Binder mutations at the surface of MexAM1_META1p0181

The target was the uncharacterized protein MexAM1_META1p0181 from Methylorubrum extorquens.

Target sequence: EPVQDGQLWINTTLFGSVGDVAYFAEVQPRIGNGISQLDQIILRPAVGWKVNDALVLYQGYAYVEDHGMRDNVRIEDRSFQEINWKIGEFSGVKVSSRTRFEQRWQSAGRDVGFRLRENLRFAMPLPKDWGGVSAVGWTELFVALNDTDWGTRAGFDRVRAFIGLELPIGGKSTVEIGYLNQTARTQASGIELDHILSLNLFVRY

Starting minibinder, 83 residues: MSEEEFKKAAEKVLEKLKEILKKFKDQDPEKGALAFSGVSVAYAAGKDAEKKVEEILKDLDLSEEQKEVVRDFADLLKDIIKN

Every structure and binding effect described here was predicted by computation, and none was measured.

Carrying S37N+L77M, the binder was predicted to bind far worse than its parent, the starting design. Binder S37 in helix 2 had grazed target T12, and binder L77 in helix 4 had rested against target I10. The variant could not be placed reliably on the target, so there were no new contacts to read. The larger asparagine or the more flexible methionine may have disturbed the fit, and neither was kept.

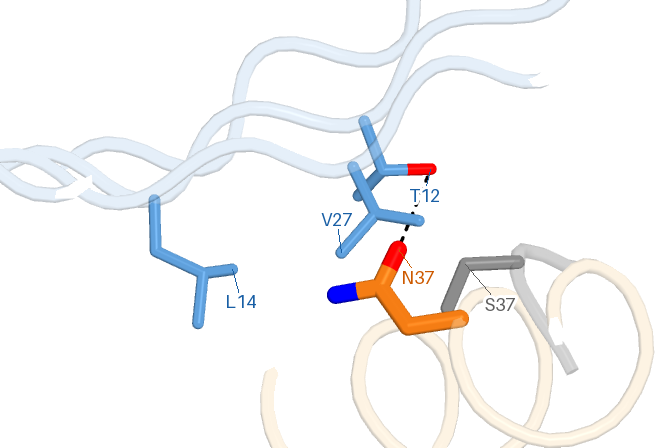
S37N near target T12, L14 and V27, with the old side chain in gray, the new one in orange and target residues in blue. Only one of the repeated predictions is pictured each time, with dashes for its possible hydrogen bonds; the text goes by what most predictions agree on, which may be fewer bonds.

The predicted effect of F36V on binding was negative. In helix 2, the binder's F36 ring had lain against target I10 and L201, whereas valine only brushed target I10 and T12. Contacts also shifted in the binder's N-terminal region. Since valine is hydrophobic too, the loss suggested that this position needed the reach and surface of the ring. F36 stayed.

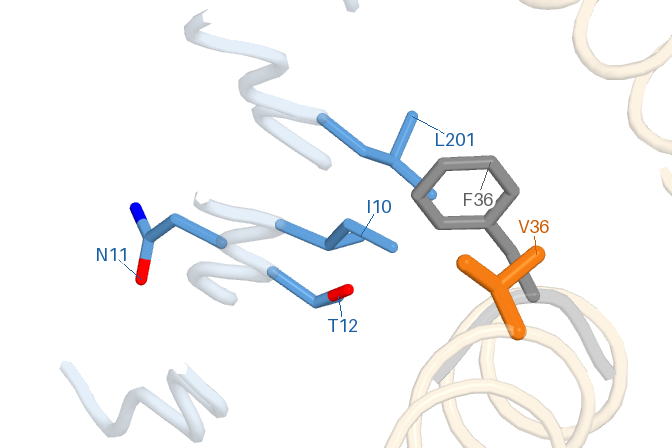
F36V beside target I10, T12 and L201.

In comparison to the parent, the binder carrying L21F+P29L showed a slight gain in predicted affinity. Binder L21 in helix 1 had only skimmed the target, while phenylalanine settled against target I169, V175 and L201. In helix 2, binder P29 had grazed target V203, while leucine engaged both V203 and I169. Covering more of this nonpolar patch probably helped, though the two contributions could not be separated. This variant became the parent.

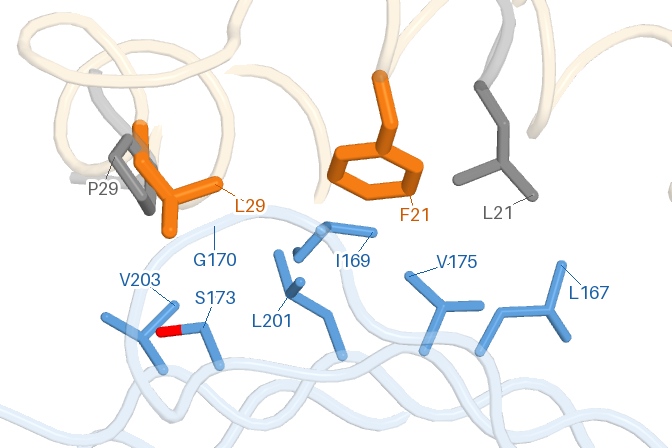
L21F+P29L among target L167, I169, V175, L201 and V203.

With L29P+I80V, predicted binding went down sharply. In the parent, binder L29 had covered target I169 and V203, and binder I80 in helix 4 had lightly touched target L8 and I35. Both mutations trimmed nonpolar side chains, but no trustworthy complex emerged to show whether that was the cause. The parent was retained.

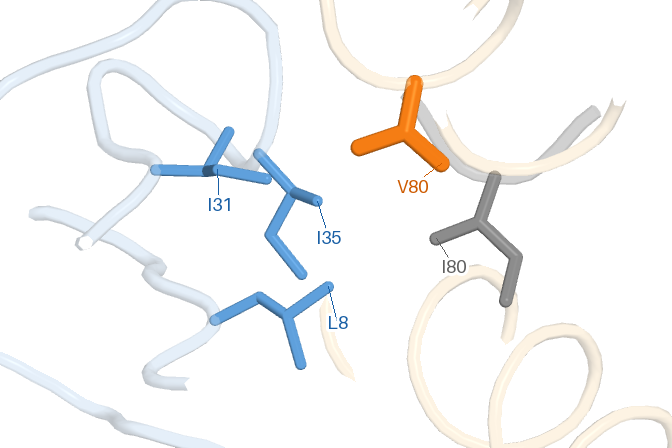
I80V near target L8, I31 and I35.

The A10F+I81W variant was expected to bind far less avidly than the parent. Binder A10 in helix 1 had sat against target L197, and binder I81, in the C-terminal loop, against target I31 and S36. Large rings may have been hard to fit where smaller side chains already met the target, although the variant's placement was too uncertain to confirm crowding. Both mutations were dropped.

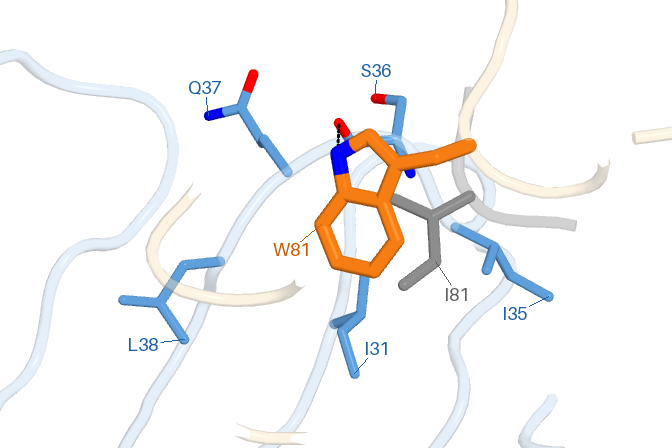
I81W near target I31, I35, S36 and L38.

Modelled target engagement with F21L+E30M was comparable to that of the parent. Leucine at binder position 21 held on to target I169 and V175 but lost L201. Methionine at binder position 30 gave up the glutamate's hydrogen bond to target Y205, stayed against that ring and reached target L14 as well. The losses and gains may have offset each other, and the parent remained unchanged.

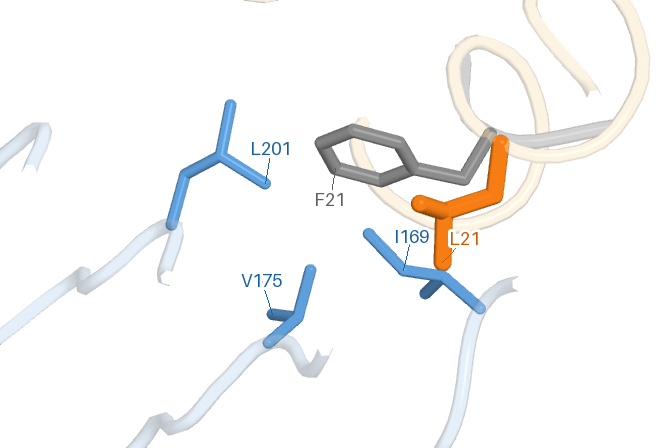
F21L beside target I169, V175 and L201.

Carrying G32L+I80V, the binder was predicted to bind better than the parent. Binder G32 in helix 2 had made no lasting target contact, and leucine just reached target L201. Binder V80, though smaller than isoleucine, sat more firmly against target I35. Valine may have fitted more neatly, and replacing a flexible glycine may have steadied the helix. I80V had now appeared in both a losing and a winning pair, a warning against judging one mutation from a double variant. Both mutations were carried forward.

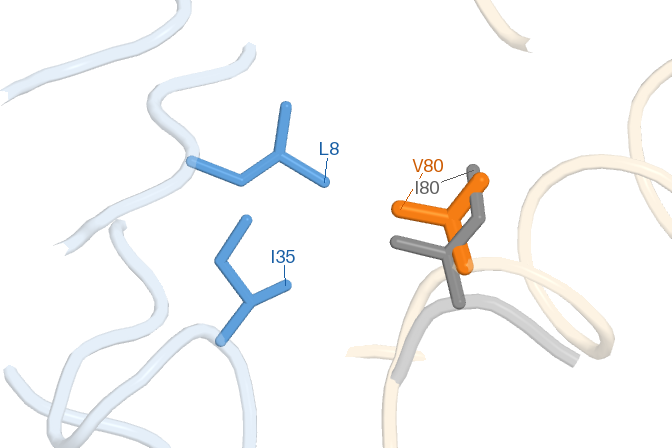
I80V beside target L8 and I35.

The computed effect of S37D+K51S on binding was strongly negative. Aspartate at binder position 37 kept the serine's contacts with target T12 and V27 and added a hydrogen bond to T12. Nearby, however, binder F36 lost target L201, and binder S40 lost target I10 and P29, although some contacts formed elsewhere. Binder position 51 in helix 3 had no stable target contact before or after. Burying a charge on this largely nonpolar surface plausibly cost more than the hydrogen bond repaid, but K51S could not be excluded as a cause. Neither was kept.

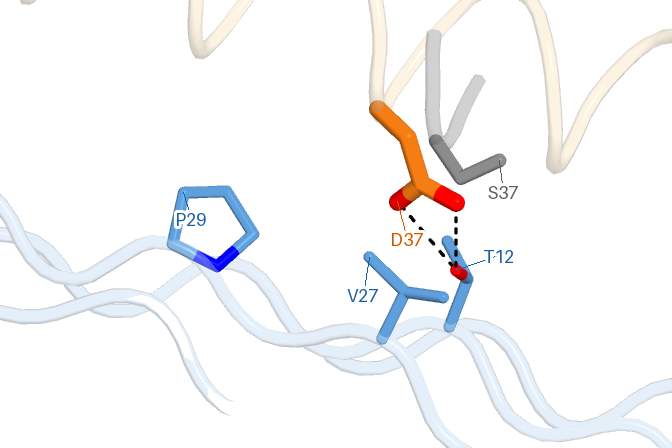
S37D near target T12, V27 and P29.

Compared with the parent, the binder carrying V69I showed a gain in predicted affinity. Neither side chain at this helix 4 position made persistent contact with the target, so direct contacts did not explain the result. Farther along the chain, binder I81 gained a contact with target L8. The extra carbon may have adjusted the binder's own packing, and with it the face presented to the target. V69I joined the parent.

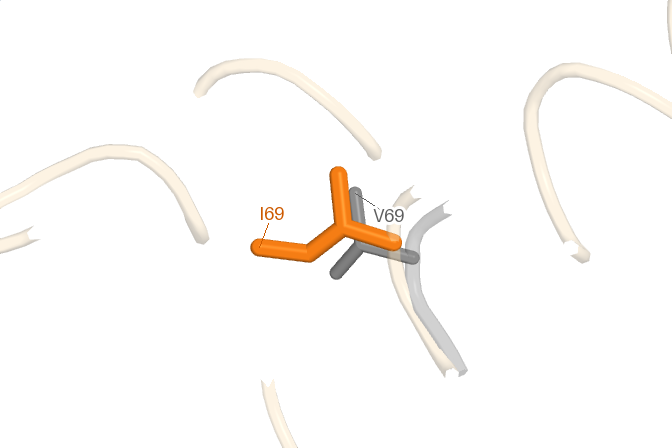
V69I, with no target residue close enough to be drawn.

With L29P+E30Y, predicted binding went up. Proline at binder position 29 kept target I169 but let go of V203, while tyrosine at position 30 kept target Y205 and added target L14. At the other end of the interface, binder F6 traded target Y179 and L197 for G6 and I35, and binder A9 also met target I35. An aromatic ring probably suited the target's leucine and tyrosine better than a charged glutamate did, and proline was evidently acceptable in this setting. The variant became the parent.

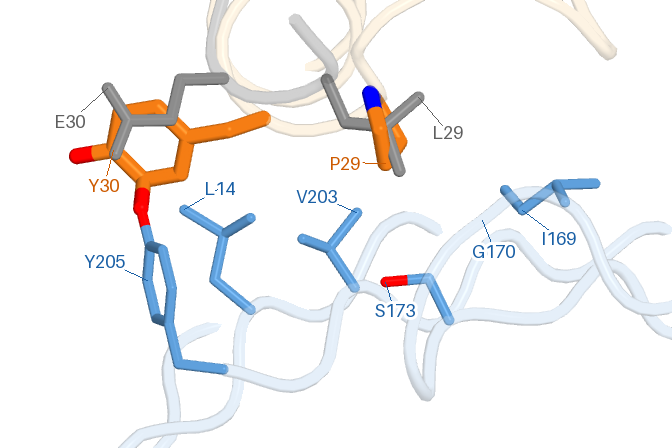
L29P+E30Y among target L14, I169, V203 and Y205.

The V80I+K82F variant was expected to bind much less avidly than the parent. Binder V80 had nestled among target L8, I31 and I35, with a backbone hydrogen bond to target Q37, and binder K82 had made another to the backbone of target S36. In the variant both bonds were gone, I80 had lost target L8, and F82 had no lasting hold on the target. Backbone bonds depend on precise geometry, so either new side chain could have broken them by displacing the binder's tail. The parent was retained.

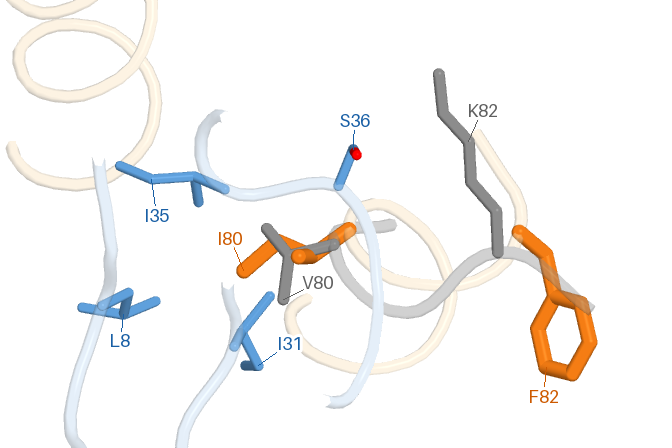
V80I+K82F near target L8, I31, I35 and S36.

Modelled target engagement with F6S+F21M was greatly reduced relative to the parent. Binder F6 had pressed against target G6, I35 and H195, whereas serine made only glancing contact with target G6, G34 and I35. Methionine at binder position 21 met target V175 in place of L167 and I169. Helix 1 had lost a ring toward each end, which probably loosened its grip, though the share of each mutation was unknown. Both were discarded.

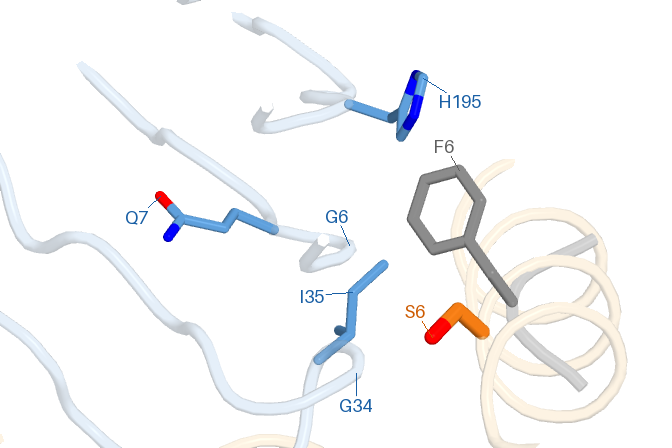
F6S near target G6, G34, I35 and H195.

Carrying Y30V, the binder was predicted to bind worse than the parent. Valine still touched target Y205 but no longer reached target L14. This single mutation suggested that position 30 needed length as well as nonpolar surface. Methionine had also spanned both target residues, but in a neutral pair with F21L, so the need for a ring itself remained unsettled. Y30 stayed.

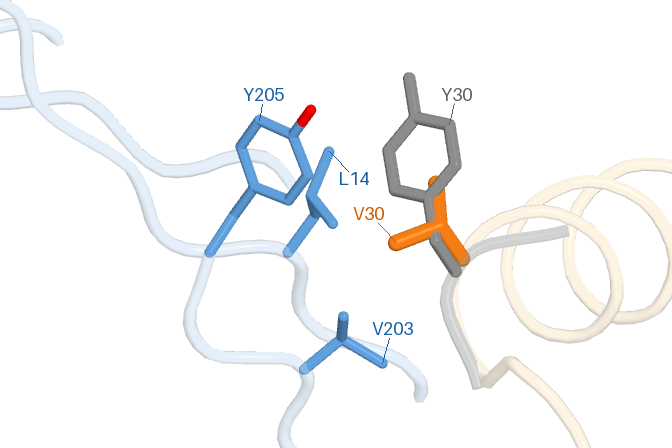
Y30V beside target L14, V203 and Y205.

The predicted effect of F24Y+L77F on binding was strongly negative. Binder F24 in helix 1 had lain against target I169 and L201, and binder L77 had brushed target I10. The variant gave no dependable bound structure. A hydroxyl in a nonpolar patch or excess bulk at position 77 could have been responsible, and neither mutation was adopted.

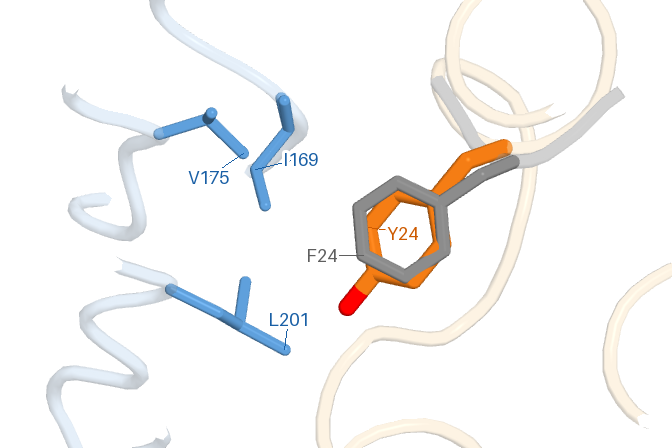
F24Y near target I169, V175 and L201.

The best design overall was the parent established by L29P+E30Y, with a confidently modelled interface and far better predicted binding than the start. It carried L21F+E30Y+G32L+V69I+I80V, position 29 having returned to proline.

Final sequence: MSEEEFKKAAEKVLEKLKEIFKKFKDQDPYKLALAFSGVSVAYAAGKDAEKKVEEILKDLDLSEEQKEIVRDFADLLKDVIKN

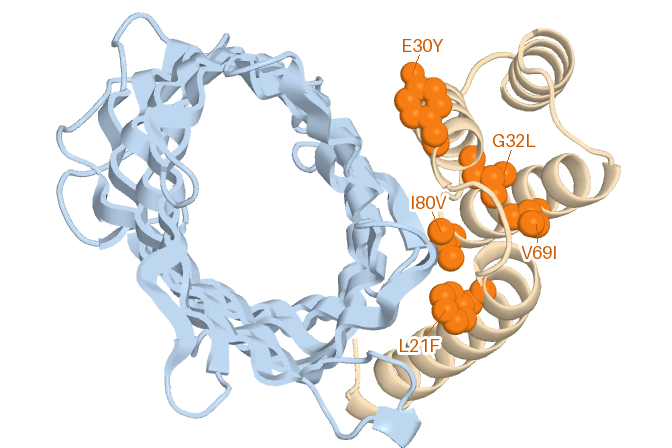
The whole final complex, with the target in pale blue, the binder in pale orange and side chains that differ from the start as orange spheres.

Taken together, the predictions favored a broad hydrophobic binder face laid across the target's strands. The clearest evidence was for large side chains at binder positions 36 and 30, with phenylalanine against target L201 and tyrosine spanning target L14 and Y205. Double variants gave less direct support to phenylalanine at binder positions 21 and 24, around target I169, and at position 6, against target G6, I35 and H195. Between these rings, the binder's aliphatic V13, L14 and L17 covered target L197 and L199. At the C-terminus, the favored arrangement had a compact V80 and an aliphatic I81 against target I31, with the backbone of binder V80 and K82 bonded to target Q37 and S36. Away from the interface, isoleucine was preferred to valine at binder position 69.

The predictions argued against shrinking binder positions 30 or 36 to valine. More tentatively, because the mutations came in pairs, they argued against replacing the small S37 with asparagine or aspartate, removing the rings at 6 and 21, adding a hydroxyl at 24, placing large aromatics at 10, 77, 81 or 82, and disturbing the backbone pairing of the binder's tail.